A binder for the archaeal CRISPR-associated protein Csx14 faced a surface of mixed chemistry. Helices and strands presented aliphatic and aromatic side chains among charged residues and exposed backbone groups, and any polar group stripped of water would need a new partner. All structures and changes in binding described here were predicted by computation, and none was observed experimentally.

The target sequence was: MTYLIACLSTGKGTWGHVSRLIKSEDWEKVFLITNEFGKERFSPDKDTRLVLVPNKLHINKMVELIKEQLKNQIDDTQVAVNFVSGTGKEHMALVSALLKMGLALRFVYMDDDKWIEL

The starting design, a three-helix minibinder of 65 residues, was: HLEIFEDFTEKEFKNFDRFYKISMRRLKKKLKKTTSKKKRALILMNMSFLNYMYDMMLEYRRLNS

Folding the sequences together gives this model.
């Protein structure tokens, strides 16, 4: 069973990649780092959870909010992450949060009709 | 964004250092075996991101030594 974490906050051109990745595998749960804009525009299914991180936060606050919302949600020692969508600031905050939670990260992306791990 | 490291313990710094080194070794190996231009770009993008974060960690630790 594998948990997937992706960002969903920038450029609608990359949201298709994230949507296809979510559909490509029976993930245990999917967490989407997003803001109010993304929350209003993406329709998660029942195994997808939104992790709300408002715009214009200091990066340390972003890290705290991510940790708080993921606390006790991941029953594994590693997670799959996707960085196609989202800002560099969001990606850095996510990595910091996951490392502070003691999790290993696996980078995953869509390749044609199936996902790959880098 | 050096402040992402403000609350790291020594254990967490060690964990990031290990994560970085293992990840970079794996990505470099995969880059050598990959010919697809699209896949090579993804690998290089992830390597650049990891290098950027690692350089920030080193700078943070230097300033707070």
């Amino acid at each position: 069973m594998t948990y997937l974490i992706a960002c969903l906050s920038t450029g609608k051109g990359t949201w298709g990649h994230v949507s296809r990745l979510i559909k490509s595998e029976d993930w245990e749960k999917v967490f989407l780092i997003t803001n109010e804009f993304g929350k209003e525009r993406f329709s998660p299914d029942k195994d997808t959870r939104l992790v709300l991180v408002p715009n214009k936060l200091h990066i340390n606050k972003m890290v705290e909010l991510i940790k708080e919302q993921l606390k006790n949600q991941i029953d594994d020692t590693q997670v799959a992450v996707n960085f196609v969508s989202g800002t560099g600031k969001e990606h850095m905050a996510l990595v910091s949060a996951l490392l502070k939670m003691g999790l290993a990260l696996r980078f995953v992306y869509m390749d044609d009709d199936k996902w790959i791990e880098l | 964004h050096l402040e992402i490291f403000e609350d790291f313990t020594e254990k967490e710094f060690k964990n990031f250092d290990r994560f970085y080194k293992i990840s970079m070794r794996r990505l470099k190996k995969k880059l050598k075996k990959t010919t697809s231009k699209k896949k090579r770009a993804l690998i290089l993008m992830n390597m650049s991101f990891l290098n950027y974060m690692y350089d920030m960690m080193l700078e943070y630790r230097r300033l707070n030594s």

Each mutant was made from, and compared with, the best design up to that point, called the parent.

The first mutant combined R26Y and I43Y. Binder Arg26, in helix 2, had formed a salt bridge with target Glu117 and a hydrogen bond to the backbone of Leu118, which binder Ile43 in helix 3 grazed. The modelled interaction became far weaker. Tyr26 lay against Leu118, while Tyr43 found no steady partner. Lost charge pairing or an ill-fitting ring could each have contributed.

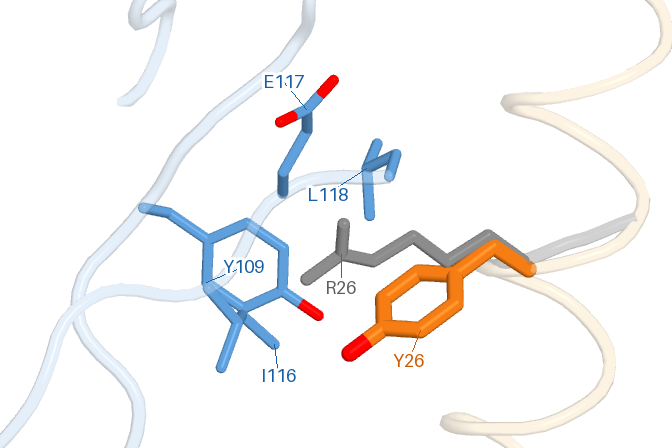
R26Y near target Glu117 and Leu118, with the old side chain gray, the new one orange and target residues blue, and the old binder laid onto the new pose. The close-ups each come from a single predicted structure, whose polar contacts are dashed; some don't hold up in repeat predictions, and the text doesn't count them.

M53S shortened a helix 3 side chain that had rested on target Met92 and Val95. The mutant ranked higher and became the parent. Ser53 only brushed Met92, but binder Glu12 gained a salt bridge to target Lys100, and binder Ile4 reached target Val63. The local contacts did not explain the gain, which may have reflected a resettling of the binder.

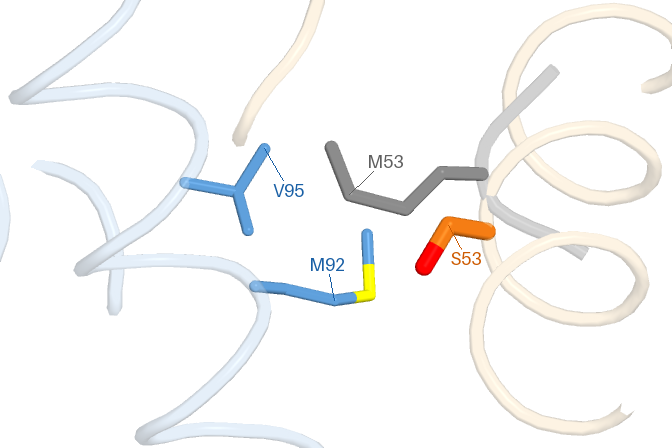
M53S beside target Met92 and Val95.

I43Y and L50A together altered helix 3, where Ile43 had touched target Leu118 and Leu50 had touched target Phe107. This was a far poorer predicted binder, and it could not be placed reliably on the target. Both mutants containing Tyr43 had fared badly, suggesting crowding, although neither isolated that substitution.

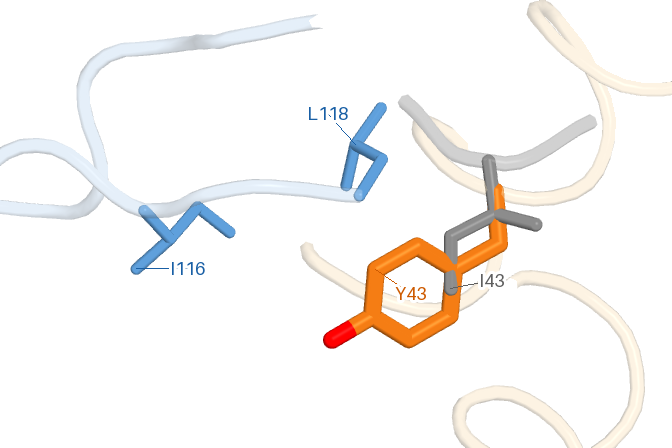
I43Y beside target Ile116 and Leu118.

I4F was paired with N46A. Binder Ile4, in helix 1, had nestled among target Ile59, Val63, Met92 and Ser96. Asn46, in binder helix 3, had contacted target Phe107, Tyr109 and Leu118 and hydrogen-bonded to Tyr109. The mutant ranked far lower and yielded no dependable binding geometry. An oversized ring, the missing hydrogen bond or both might have been responsible.

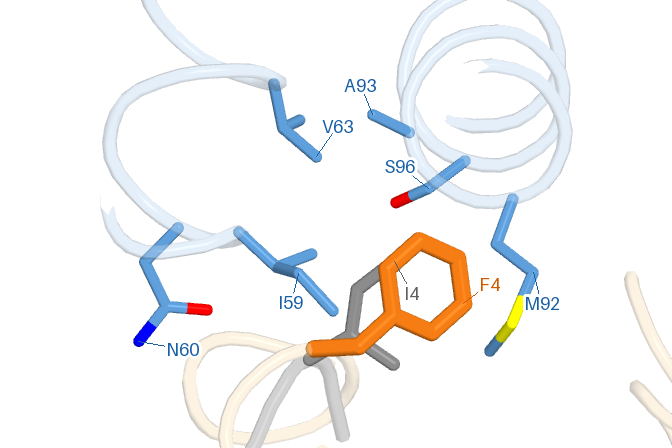
I4F among target Ile59, Val63, Met92 and Ser96.

H1Q and F19L replaced the binder's terminal histidine, which had touched target Ile59 and Lys89, and a helix 2 ring that had spanned target Val95, Leu99, Leu105 and Phe107. The modelled interaction weakened. Gln1 skimmed target Met92, and Leu19 kept only Leu105 and Phe107. Reduced coverage at either site was a plausible cause.

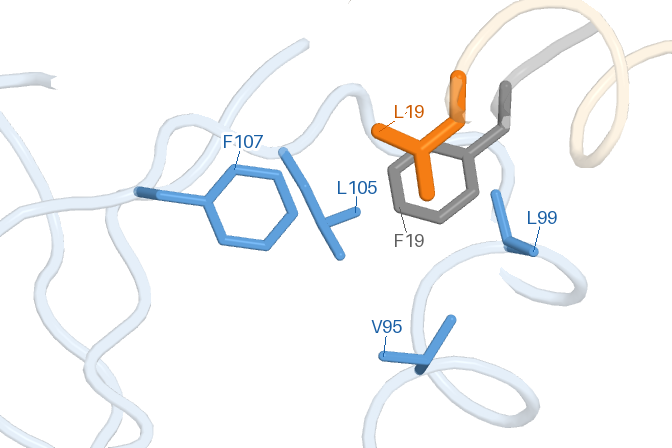
F19L facing target Val95, Leu99, Leu105 and Phe107.

S53T added a methyl group to a binder serine in glancing contact with target Met92. The result was a far poorer predicted binder. Thr53 touched Met92 just as lightly, while binder Ile4 lost target Val63 and the salt bridge to target Lys100 disappeared. Threonine's branching close to the backbone may have suited the helix badly.

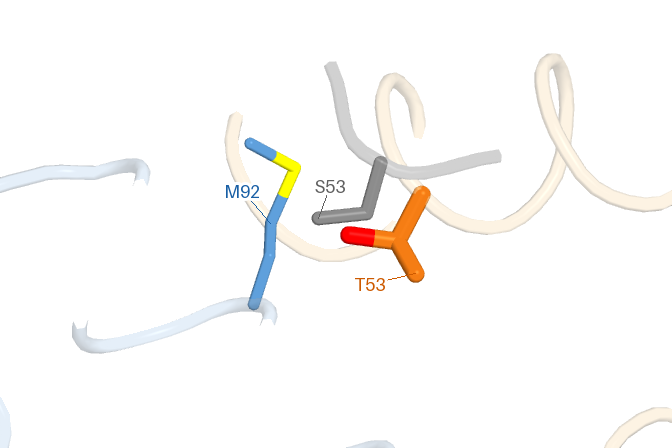
S53T beside target Met92.

E12D and F19Q both fell in helix 2. Glu12 had paired with target Lys100, and Phe19 had covered the hydrophobic patch around target Leu99. The modelled interaction grew stronger, and both substitutions were carried forward. Asp12 touched Lys100 without the salt bridge. Gln19 lay along target Leu99, Gly102, Leu103 and Ala104, hydrogen-bonding to the backbone of Gly102 and Ala104, while binder Asn15 bonded to the Lys100 backbone. Satisfying these exposed peptide groups probably helped, though credit could not be divided between the substitutions.

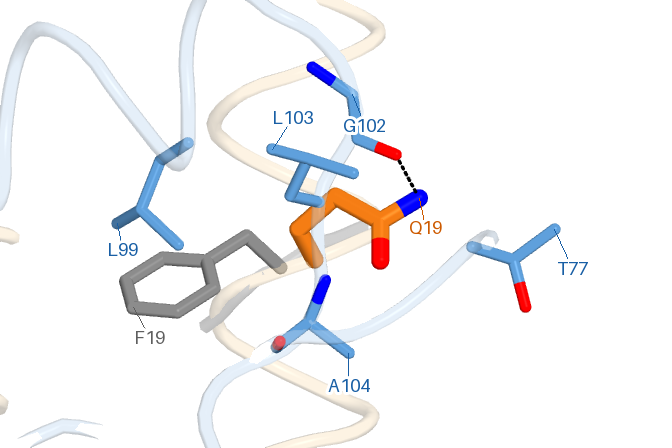
F19Q near target Leu99, Gly102, Leu103 and Ala104, with the old binder laid onto the new pose.

K39I removed a charge from helix 3, where the lysine had leaned on target Ile116. The ranking scarcely moved, and the parent was retained. Ile39 kept that contact, suggesting that either hydrocarbon chain could serve, although binder Asn46 lost its hold on target Tyr109 and Leu118.

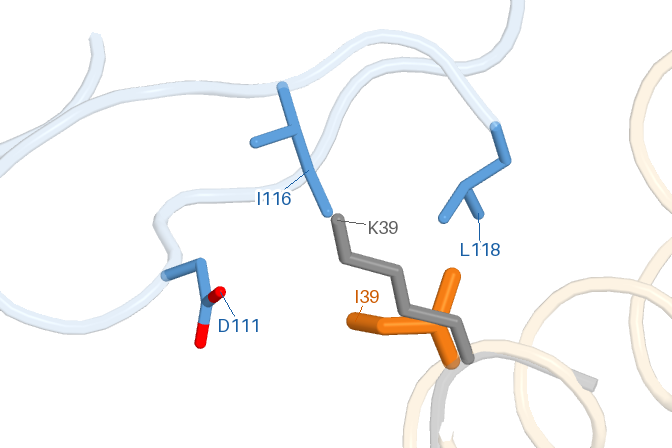
K39I near target Asp111, Ile116 and Leu118.

Q19M exchanged the amide bonded to the backbone of target Gly102 and Ala104 for a thioether. Predicted binding was about the same, so Gln19 stayed. Met19 touched only target Leu99, while binder Phe5 gained target Met92 and binder Asp7 bonded to target Asn60. The backbone bonds thus appeared dispensable, perhaps because other contacts compensated.

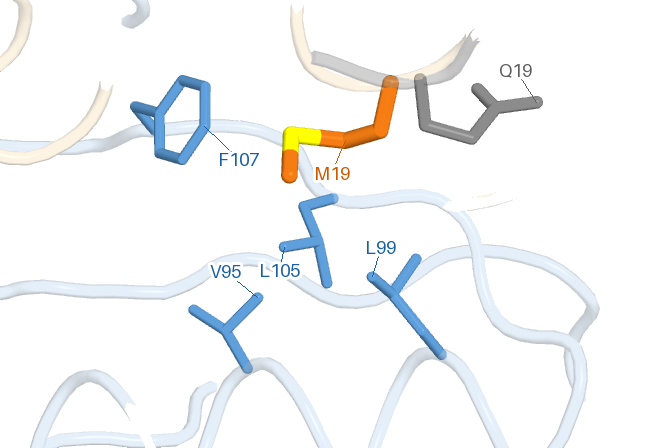
Q19M near target Val95, Leu99, Leu105 and Phe107, with the old binder laid onto the new pose.

S23E changed a helix 2 serine that had sat against target Leu105 and hydrogen-bonded to its backbone. The mutant ranked far lower, and no trustworthy complex emerged. A longer, charged side chain probably could not fit so near the strand.

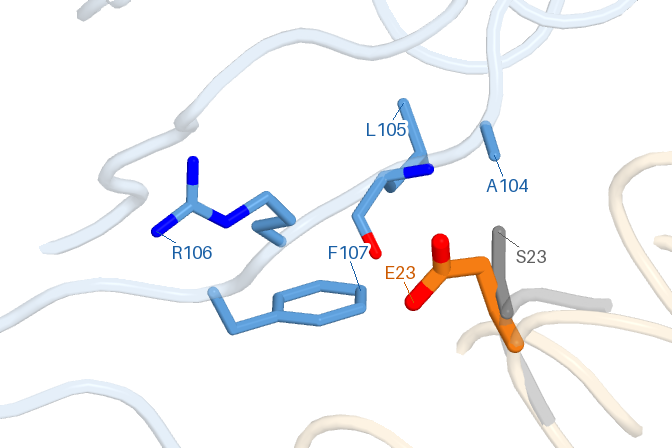
S23E near target Ala104, Leu105, Arg106 and Phe107, with the mutant laid onto the parent's pose.

N46A, now made alone, removed the amide that had bonded to target Tyr109 and touched Phe107 and Leu118. The modelled interaction was weaker. Ala46 reached only Phe107, implying that asparagine's greater reach and polar tip were useful on this sheet.

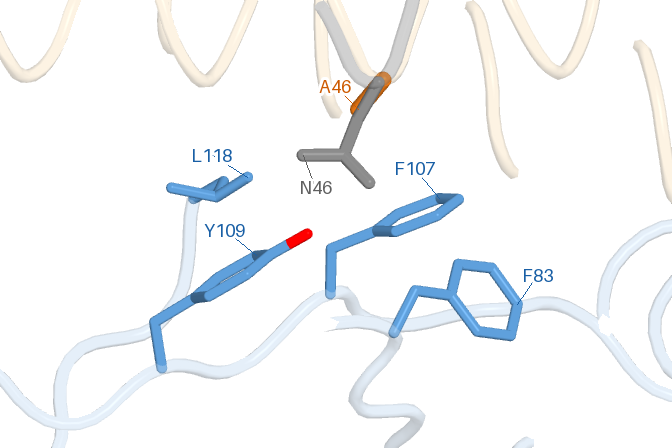
N46A facing target Phe83, Phe107, Tyr109 and Leu118.

D12Q neutralized a binder aspartate that had rested on target Lys100. The mutant ranked about level with the parent and was set aside. Gln12 hydrogen-bonded to the Lys100 backbone, so a negative charge seemed unnecessary here.

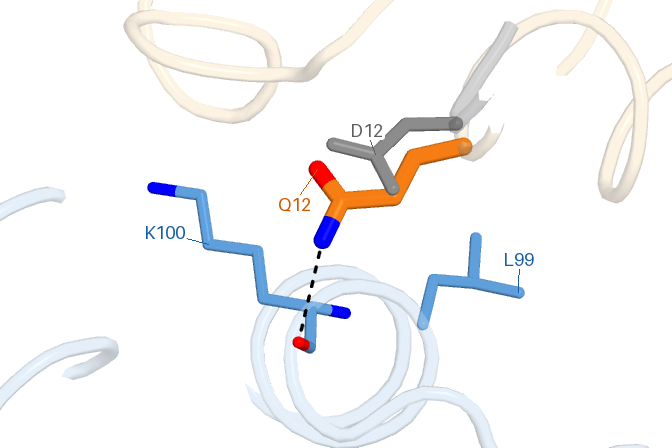
D12Q near target Leu99 and Lys100, with the old binder laid onto the new pose.

E3H and I4S changed neighbors in helix 1. Glu3 had touched target His58 and Ile59, Ile4 had contacted target Ile59, Val63, Met92 and Ser96, and both had bonded through their backbones to target Asn60. The mutant was a far poorer predicted binder. His3 retained only His58, while Ser4 touched Ile59 and made a backbone hydrogen bond to Ser96. Lost hydrophobic burial was a likely cause, but an effect of E3H could not be excluded.

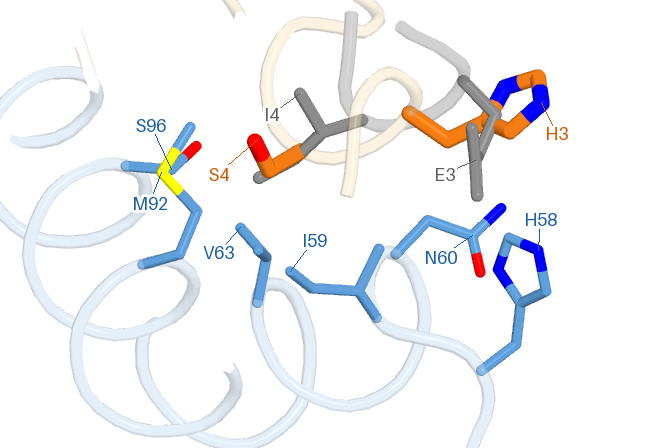
E3H and I4S near target His58, Ile59, Asn60, Val63, Met92 and Ser96.

S53M returned methionine to a position where serine had only skimmed target Met92 and Val95. The modelled interaction strengthened, making this mutant the parent. Met53 settled against both residues and target Ser96, plausibly burying more surface. Because the opposite substitution had helped earlier, the preference apparently depended on the intervening changes at binder positions 12 and 19.

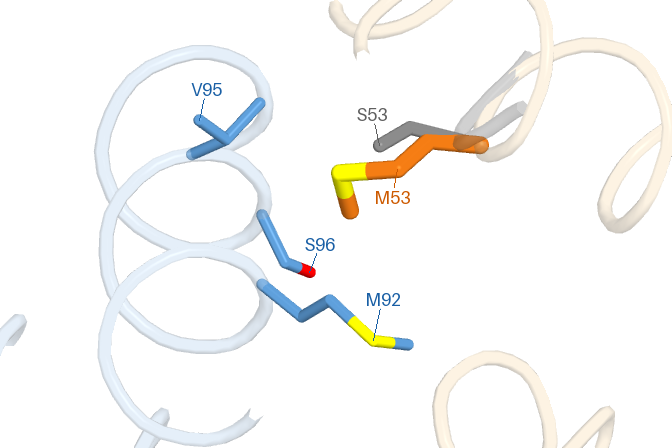
S53M beside target Met92, Val95 and Ser96.

F49S removed a helix 3 ring lodged among target Phe83, His91, Met92 and Val95. The mutant ranked lower. Ser49 touched Phe83 alone, presumably leaving this largely nonpolar site underfilled.

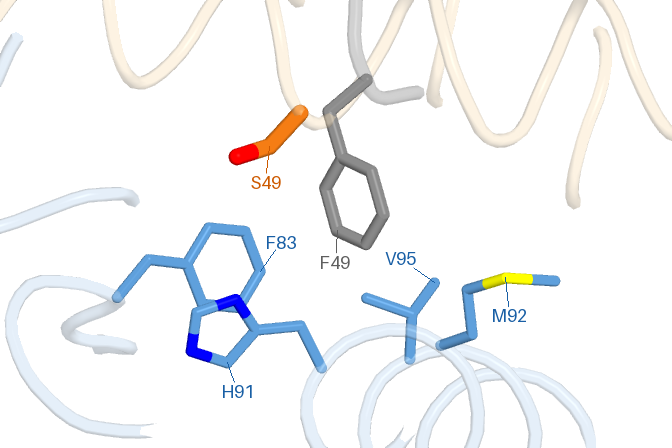
F49S among target Phe83, His91, Met92 and Val95.

K30L replaced a helix 2 lysine that had bonded to the backbone of target Glu117 and lain against Leu118. The modelled interaction was essentially unchanged, and the parent was kept. Leu30 preserved the Leu118 contact, suggesting that the hydrogen bond had added little.

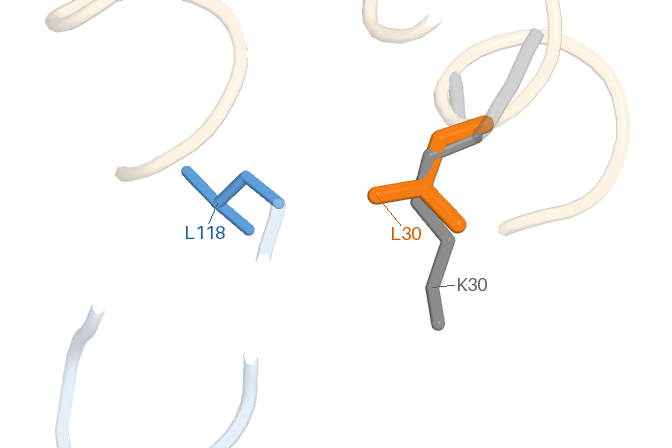
K30L beside target Leu118, with the old binder laid onto the new pose.

N15A and Q19F removed the binder amides that had bonded to the target backbone at Lys100, Gly102 and Ala104. The mutant ranked far lower. It adopted a different pose, with Ala15 grazing target His58, Ile59 and Asn60, and Phe19 on target Val95, Ser96, Leu99 and Lys100. The amides may have helped to orient helix 2, but Q19M had lost the same bonds without penalty, so the rigid ring or the small alanine probably mattered too.

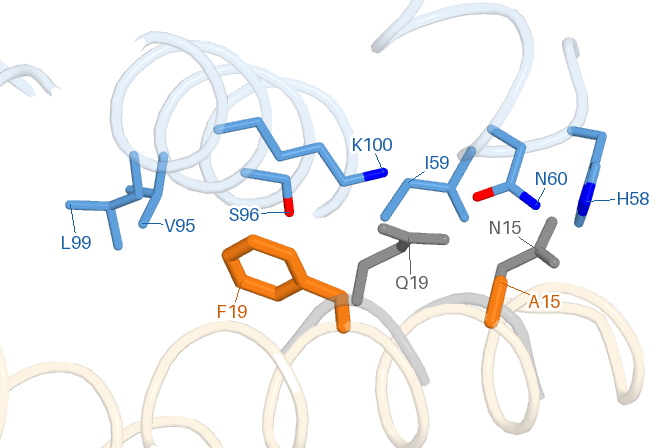
N15A and Q19F with target His58, Ile59, Asn60, Val95, Leu99 and Lys100, the old binder being laid onto the new pose.

The best design overall was the parent established by S53M. It differed from the start only by E12D and F19Q, and was a far better predicted binder.

Its sequence was: HLEIFEDFTEKDFKNFDRQYKISMRRLKKKLKKTTSKKKRALILMNMSFLNYMYDMMLEYRRLNS

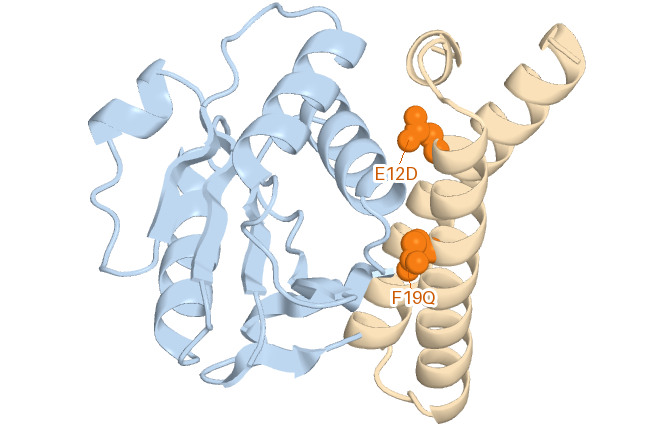
The final complex, with the target pale blue, the binder pale orange and the side chains introduced by E12D and F19Q as orange spheres.

Against Csx14, the predictions favored hydrophobic binder side chains on the target helices around Met92: isoleucine at position 4, phenylalanine at 49 and, once Asp12 and Gln19 were present, methionine at 53. Along the target's loop and strands they favored neutral polar binder residues, namely Asn15, a small Ser23 and Asn46, together with a flexible glutamine or methionine at 19. Binder positions 12, 30 and 39 each tolerated loss of charge. The predictions disfavored glutamate at 23, threonine at 53 and truncation at 46 or 49. On the less certain evidence of paired substitutions, they also argued against aromatic rings at 4, 19, 26 and 43, and against shrinking Ile4, Asn15 or Leu50.